# Mutating a minibinder against a Halomonas Mor transcription activator family protein

Target, a Mor transcription activator family protein from Halomonas: MEQSLDEISIADAYLEGVITDDDLLAESGENFGALVVACGEMAARLVDAYGGTRLYVPCRLDPGGQLAQALGEQSAQTLIDLCEREDVGVPRLMSLRRTIRNQKIVALRETGAAPAKLALHFNLTERQIHSIVRQHRIQAKA

Starting binder: QDNSFFFSILKRVIRSKLREFYARVSSSSSSSSSSSSSEALRELLEELRAIFYRAFRFLARRQ

The two are predicted to dock like this:
Amino acid sequence: MEQSLDEISIADAYLEGVITDDDLLAESGENFGALVVACGEMAARLVDAYGGTRLYVPCRLDPGGQLAQALGEQSAQTLIDLCEREDVGVPRLMSLRRTIRNQKIVALRETGAAPAKLALHFNLTERQIHSIVRQHRIQAKA
Amino acid sequence: QDNSFFFSILKRVIRSKLREFYARVSSSSSSSSSSSSSEALRELLEELRAIFYRAFRFLARRQ
Repeated sequence: MEQSLDEISIADAYLEGVITDDDLLAESGENFGALVVACGEMAARLVDAYGGTRLYVPCRLDPGGQLAQALGEQSAQTLIDLCEREDVGVPRLMSLRRTIRNQKIVALRETGAAPAKLALHFNLTERQIHSIVRQHRIQAKA
Repeated sequence: QDNSFFFSILKRVIRSKLREFYARVSSSSSSSSSSSSSEALRELLEELRAIFYRAFRFLARRQ
């Protein structure tokens, strides 16, 4: 099964503790960063659902509506409380998605997964897999 | 460099957390079972500390 960068969930990584508020903030502009400061979980869900778009925030939550389905009722209500009747630019966080993907690759290599299998799964070359692992070793020593 | 949006969001998140807290405390009504109210207060204080710490780091990094 192939996994593209857009399919890497920021919200899942955040809730699992793989990434932190600081990781989100590092790639956030000033306005979106304010939302991360306010509630990292909601911000992570926004990236998954609306990354790369501009979202108008209504003044009331429709419990069966698209916003509630996309973010969950709690995060949707939080967004409304913070940003009702405003437009919010939502970043894609592609550099962070690459970091999460690379961490997954390193972890699977440590369990013995073959580089060729990883290359196929993540739609990369074996050369890229080896480079990712080498880069991780360099960062671990720093 | 204008942080007016940031402080507006910060104010609103604090207000939201206070509203949630008062709703919890009010619904436990005559609450001499104060462990529920103590838990709510403890959770509120921890959430606020986390928000202020993130706000401090974010502002310091951008200034």

All structures and binding outcomes here were predicted by computer, not measured.

Candidate 1. Mutating the binder's Arg12 to Leu, Arg54 to Trp and Arg61 to His was predicted to be a large setback relative to the starting binder, the first parent sequence. Arg12 had formed a salt bridge with target Glu86, and Arg54 another with target Asp21. The three arginines had also hydrogen-bonded to the target backbone, at Leu82, Val37 and Leu25 respectively. The candidate could not be placed reliably on the target, perhaps because it gave up so many charged hydrogen-bond donors at once.

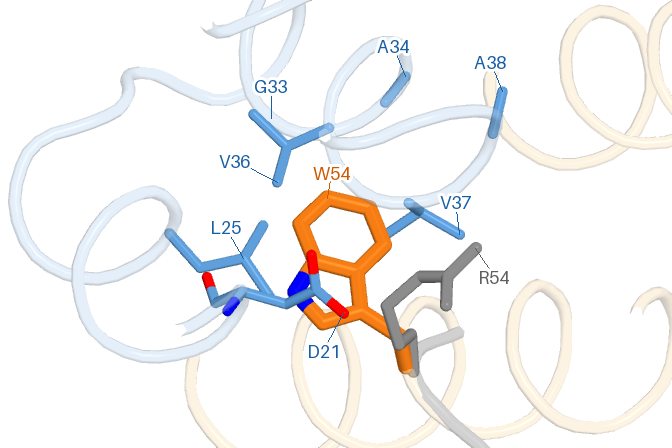
Binder Arg54 to Trp, overlaid on the parent pose near target Asp21 and Val37, with the old side chain gray, the new one orange and target residues blue. These views use one predicted model apiece and draw its polar contacts as dashes; a bond that most other predictions lack is treated as absent in the text.

Candidate 2. With Gln1 to Lys, Arg54 to Phe and Ala55 to Val in place, the binder fell far below the parent sequence in predicted binding. Gln1 had made no lasting contact, and Ala55 had only grazed target Val37. No dependable binding mode emerged. Position 54 was the likeliest cause, since phenylalanine can neither pair with target Asp21 nor donate a side-chain hydrogen bond to the target backbone.

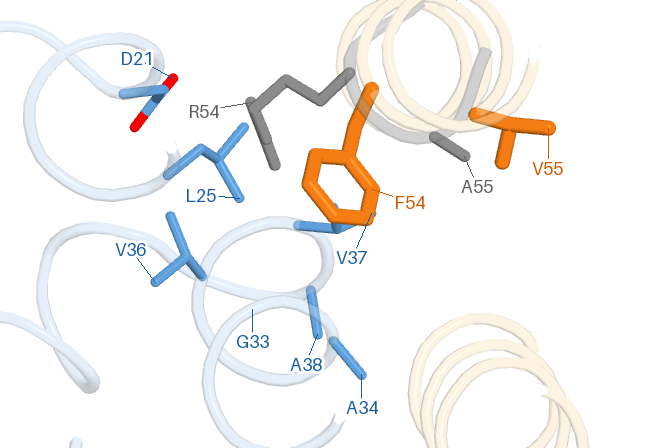
Binder Arg54 to Phe and Ala55 to Val, overlaid on the parent pose near target Asp21 and Val37.

Candidate 3. Next came Asn3 to His, Arg12 to Phe and Phe58 to Asn, and the prediction was sharply reduced binding. His3 gained a hydrogen bond to target Glu30. Phe12 lay against target Asp81 and Leu82 but lacked the arginine's salt bridge and hydrogen bond. Asn58 hydrogen-bonded to the backbone of target Glu30 but did not reach target Val37. The binder shifted, separating its Phe6 from target Val37 and its Ile9 from target Leu35. These losses apparently outweighed the new hydrogen bonds.

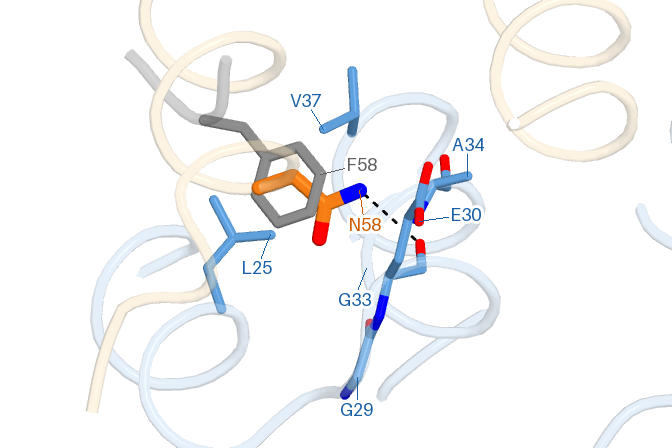
Binder Phe58 to Asn, with target Leu25, Glu30, Gly33 and Val37.

Candidate 4. Asp2 to Ser and Phe6 to Pro in the binder, compared with the parent sequence, produced far looser predicted binding. Asp2 had only brushed target Glu30, whereas Phe6, in the first helix, had covered target Ala34 and Val37. The new complex was too uncertain to interpret. Proline lacks both the aromatic surface and the backbone NH used in helical hydrogen bonding, so it may have harmed packing and helix shape together.

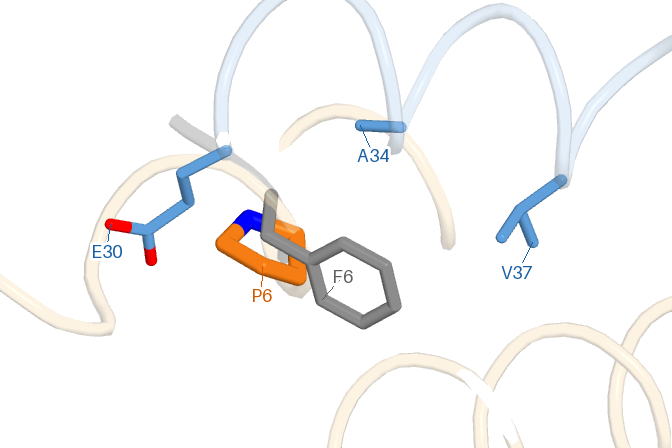
Binder Phe6 to Pro, with target Glu30, Ala34 and Val37.

Candidate 5. The computed verdict on Phe5 to Tyr and Arg62 to Leu was a gain in affinity. Tyr5 rested on target Asn31 and Ala34, as phenylalanine had, and Leu62, at the end of the second helix, took over the arginine's packing against target Glu30. Elsewhere, binder Ile9 lost touch with target Leu82. These contacts did not explain the gain, and neither mutation could be credited alone. Both were carried forward into the new parent sequence.

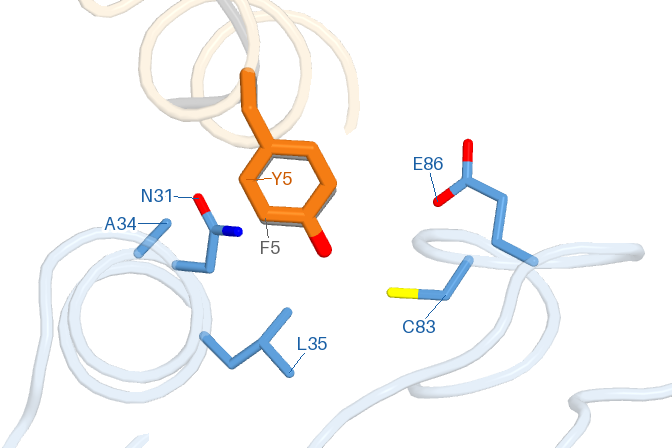
Binder Phe5 to Tyr, with target Asn31, Ala34 and Leu35.

Candidate 6. Asn3 to Tyr and Ile9 to Leu were evaluated for their effect on binding, and the prediction was strongly unfavorable. Tyr3, in the binder's opening loop, leaned on target Glu30, which asparagine had hardly reached. Leu9, in the first helix, kept isoleucine's contacts with target Ala34 and Leu35 and added target Leu82. Nothing in those contacts accounted for the drop, a reminder that touching more of the target need not make a better design.

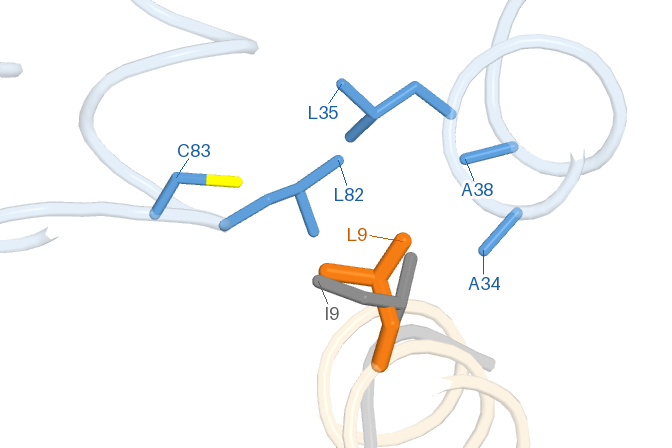
Binder Ile9 to Leu, with target Ala34, Leu35 and Leu82.

Candidate 7. Leu10 to Ile, Val13 to Ala and Ser26 to Ala, all in the binder's first helix, were together a major predicted setback. Val13 had sat against target Ala38 and Leu82, Leu10 had skimmed target Val37, and Ser26 had lain outside the interface. The binder adopted a different pose in which none of the three positions held on to the target. The contacts did not reveal which mutation prompted the move.

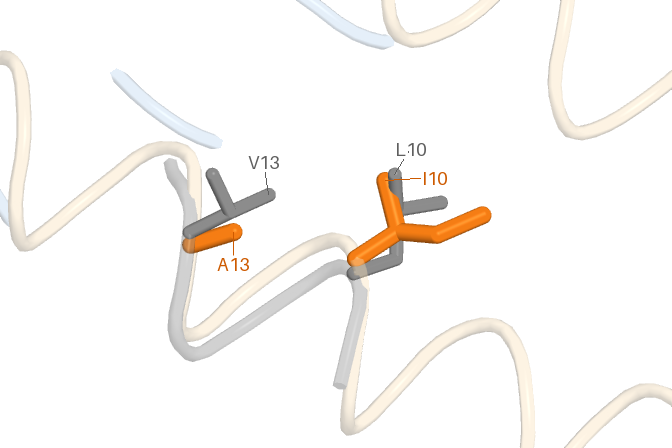
Binder Val13 to Ala and Leu10 to Ile, with the two binders superimposed and no target residues drawn.

Candidate 8. With Tyr5 to Asn, Phe58 to Glu and Leu62 to Ser in place, the binder was predicted to underperform the parent sequence badly, and its position became uncertain. Three large packing side chains had turned small or charged. Phe58, in the second helix, had spanned target Leu25, Glu30, Gly33 and Val37. A glutamate there would bring negative charge to a partly nonpolar patch flanked by acidic residues, which plausibly contributed to the loss.

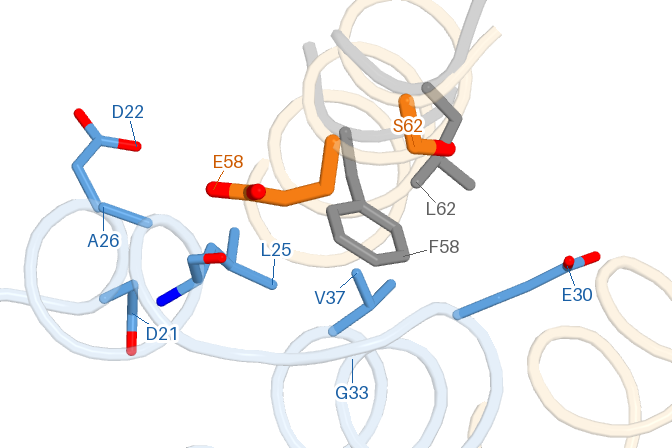
Binder Phe58 to Glu and Leu62 to Ser, overlaid on the parent pose near target Leu25, Glu30, Gly33 and Val37.

Candidate 9. For Ile9 to Glu and Leu62 to Thr, the prediction was greatly reduced binding. Ile9 had nestled against target Ala34 and Leu35, and Leu62 against target Glu30, but no trustworthy complex was obtained with their replacements. Burying a carboxylate among nonpolar side chains strips away its water without supplying a partner. That made Glu9 a reasonable suspect, although Thr62 could have shared the blame.

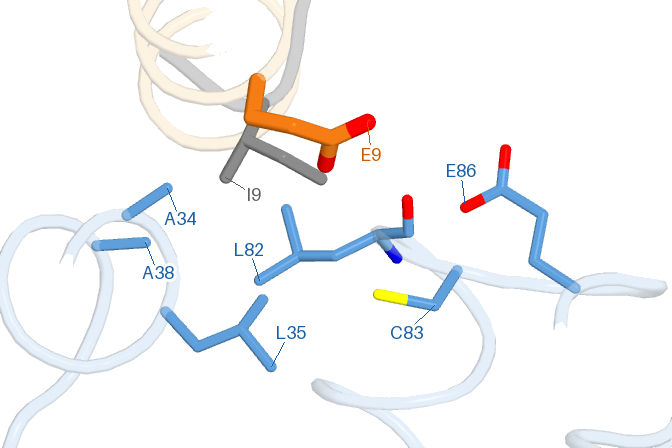
Binder Ile9 to Glu, overlaid on the parent pose near target Ala34, Leu35 and Leu82.

Candidate 10. Phe58 to Ala and Arg61 to Met, set against the parent sequence, gave much looser modelled binding. Alanine removed the ring that had lain across target Leu25 and Gly33. Methionine could not reproduce the hydrogen bond from Arg61 to the backbone of target Leu25, and the arginine's contact with target Ala26 also vanished. The binder settled differently, with neither position engaged, suggesting that this stretch of its second helix had helped fix the original orientation.

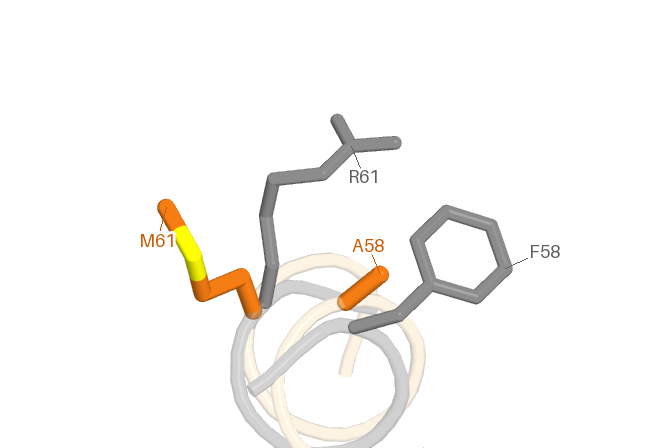
Binder Phe58 to Ala and Arg61 to Met, with the two binders superimposed and no target residues drawn.

Candidate 11. The reading on Asn3 to Lys, Arg12 to Phe and Leu62 to Lys was a large loss in expected affinity. Positions 3 and 62 had both bordered target Glu30, so lysines might have paired with it. Instead the pose changed, and none of the new side chains made a lasting contact. As in candidate 3, Phe12 forfeited the bonds to target Glu86 and Leu82, and positive charge elsewhere apparently did not compensate.

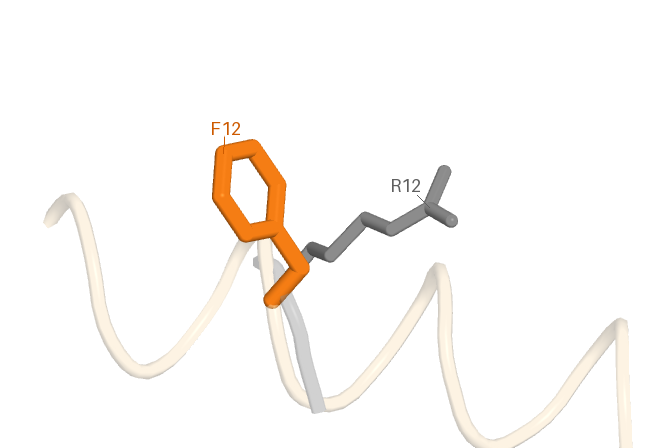
Binder Arg12 to Phe, with the two binders superimposed and no target residues drawn.

Candidate 12. Phe6 to Tyr and Ile9 to Met were assessed together, and the computed result was highly unfavorable. Phe6 and Ile9 had met over target Ala34, the former extending to target Val37 and the latter to target Leu35. Both positions disengaged as the binder took up another orientation. Although the mutations looked conservative, this nonpolar patch may have had little tolerance for an added hydroxyl, a longer and more flexible chain, or both.

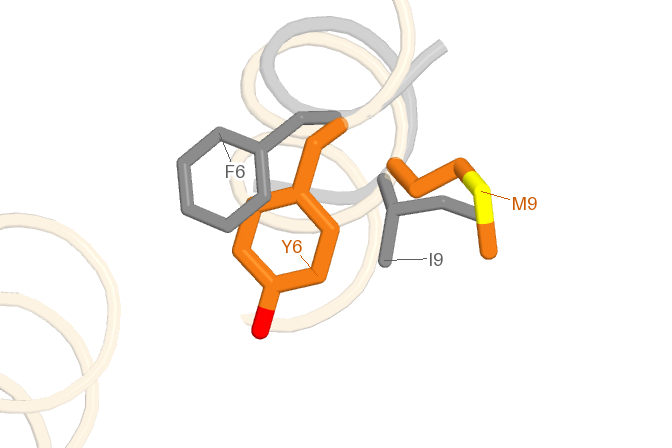
Binder Ile9 to Met and Phe6 to Tyr, with the two binders superimposed and no target residues drawn.

Candidate 13. Leu10 to Asp with Arg57 to Glu was likely a severe setback, according to the prediction. Leu10 had lain at the edge of target Val37, and Arg57 had formed a salt bridge with target Asp22. No convincing pose was found, but chemistry offered two possible reasons. Aspartate put a charge beside a hydrophobic surface, and glutamate turned an attraction between opposite charges into a repulsion.

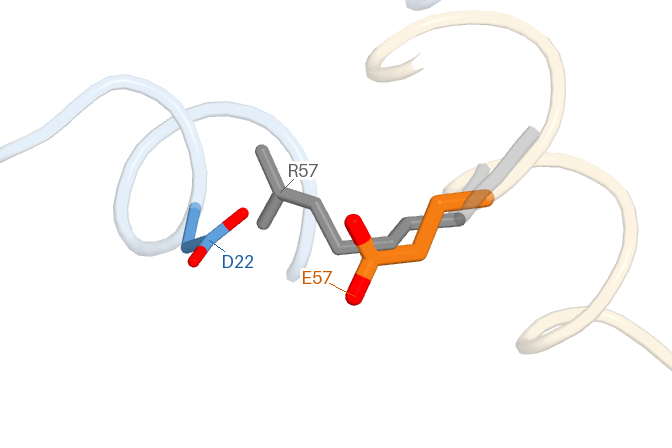
Binder Arg57 to Glu, overlaid on the parent pose near target Asp22.

Candidate 14. With Asn3 to His, Leu10 to Ile and Ala60 to Lys in place, the binder outperformed the parent sequence in predicted binding. Two glancing contacts became firm: His3 packed against target Glu30 and hydrogen-bonded to it, and Ile10 settled onto target Val37. Position 60 stayed clear of the target. Binder Phe6 also reached target Glu30, while binder Phe58 let go of target Val37. His3 and Ile10 were plausible contributors, though neither was tested alone and each had appeared in a much poorer combination. All three mutations entered the parent sequence.

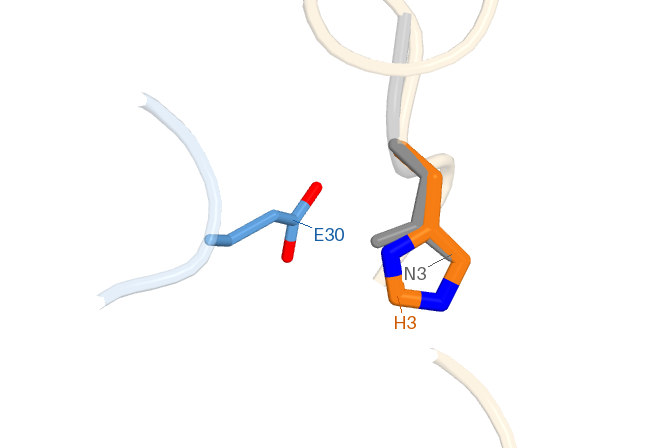
Binder Asn3 to His, with target Glu30.

Candidate 15. Arg54 to Phe, Arg57 to His and Phe58 to Leu were examined next, and the prediction was far weaker binding. The arginines had paired with target Asp21 and Asp22, while Phe58 had covered target Leu25, Glu30 and Gly33. The binder docked another way, leaving all three replacements without steady partners. Phenylalanine is uncharged and histidine mostly so at neutral pH, so losing both salt bridges probably mattered, as might losing the ring at position 58.

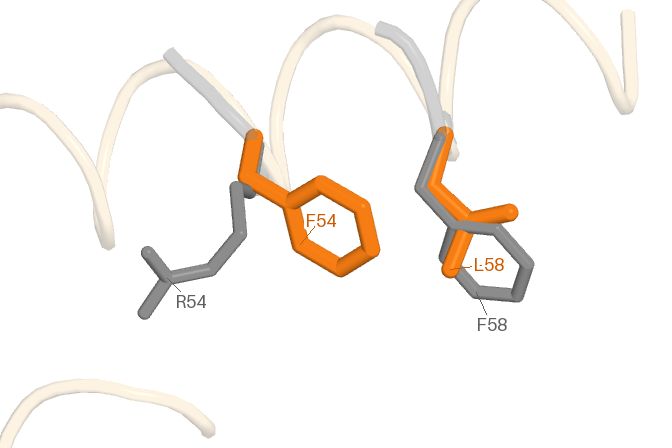
Binder Phe58 to Leu and Arg54 to Phe, with the two binders superimposed and no target residues drawn.

Candidate 16. Val13 to Ala, Leu18 to Ile and Tyr53 to Asp produced predicted binding roughly equivalent to that of the parent sequence, which was retained. Ala13 still touched target Ala38 but no longer reached target Leu82, and binder positions 18 and 53 remained off the interface. Valine's extra bulk therefore seemed dispensable here, which cautioned against blaming Ala13 alone for the result of candidate 7.

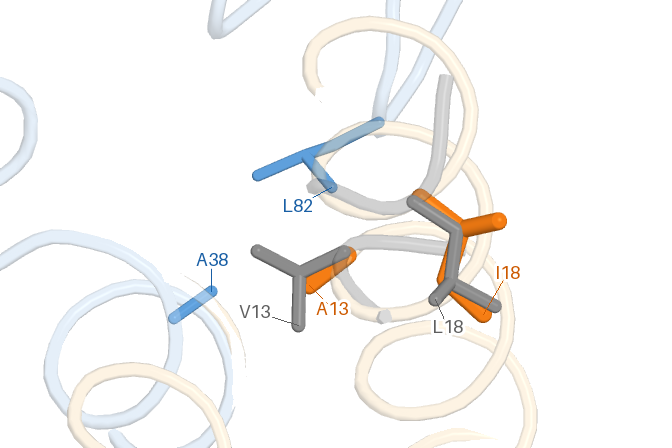
Binder Val13 to Ala and Leu18 to Ile, with target Ala38 and Leu82.

Candidate 17. The verdict on Ile9 to Leu and Ala55 to Ile was a steep loss in computed affinity. Ile9 had rested on target Ala34 and Leu35, and Ala55 had just reached target Val37. In the altered pose, neither position kept a contact. Leu9 had now appeared in two poor candidates, hinting that isoleucine's branching close to the backbone suited this site, though added bulk at position 55 could also have displaced the binder.

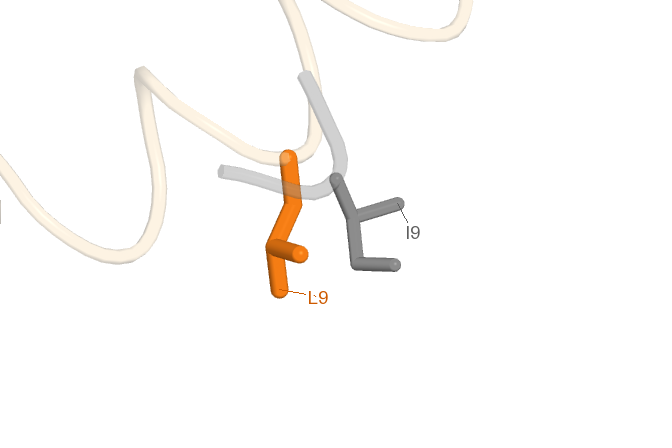
Binder Ile9 to Leu, with the two binders superimposed and no target residues drawn.

Candidate 18. Ser35 to Glu, Phe56 to Val and Arg61 to Lys were evaluated in the binder, and their predicted effect was about neutral. Its positions 35 and 56 had no lasting target contact before or after. Lys61 dropped the arginine's hydrogen bond to the backbone of target Leu25, while binder Phe58 regained target Val37. Either that bond was worth little or the recovered packing offset its loss. The mutations were not carried forward.

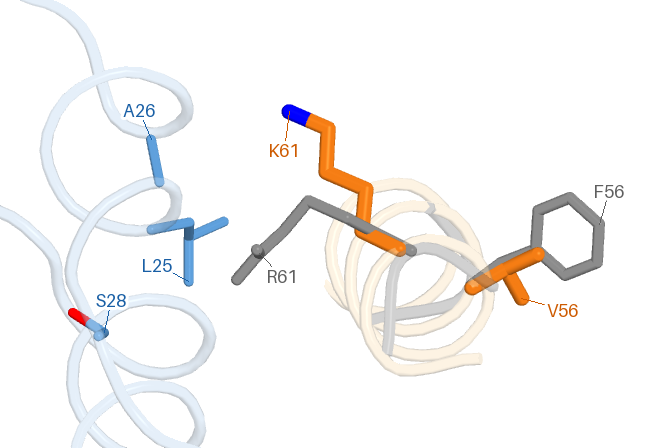
Binder Arg61 to Lys and Phe56 to Val, with target Leu25, Ala26 and Ser28.

The best design overall was candidate 14, which carried Asn3 to His, Phe5 to Tyr, Leu10 to Ile, Ala60 to Lys and Arg62 to Leu. Its interface was modelled with confidence, and its predicted binding was far better than that of the starting binder.

Final binder: QDHSYFFSIIKRVIRSKLREFYARVSSSSSSSSSSSSSEALRELLEELRAIFYRAFRFLKRLQ

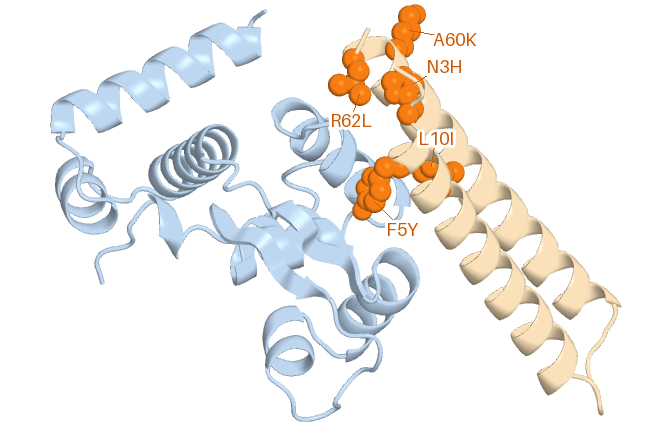
The whole final complex, with the target pale blue, the binder pale orange and side chains that differ from the start as orange spheres.

Against this target, the predictions favored a nonpolar center bordered by arginines. On the binder's first helix, an aromatic Phe6 and branched Ile9 and Ile10 covered target Ala34, Leu35 and Val37. On the second, the ring of Phe58 lay over target Leu25, Glu30 and Gly33. Around them, binder Arg12, Arg54 and Arg57 paired with target Glu86, Asp21 and Asp22 respectively, the first two arginines also bonding to the target backbone. At the rim, the favored combinations placed a hydrogen-bonding His3 and a nonpolar Leu62 beside target Glu30, and Tyr5 against target Asn31. There was room for alanine at binder position 13, lysine at 61, and changes at the noncontacting positions 18, 35, 53 and 56.

The predictions disfavored candidates that replaced the salt-bridging arginines, put acidic residues into the nonpolar center, introduced proline at position 6 or shrank Phe58. Even mild substitutions of Phe6 or Ile9 appeared only in much poorer candidates. Because every candidate combined mutations, these preferences were inferences, best supported at binder positions 9, 12, 54 and 58, where the same result recurred in different combinations.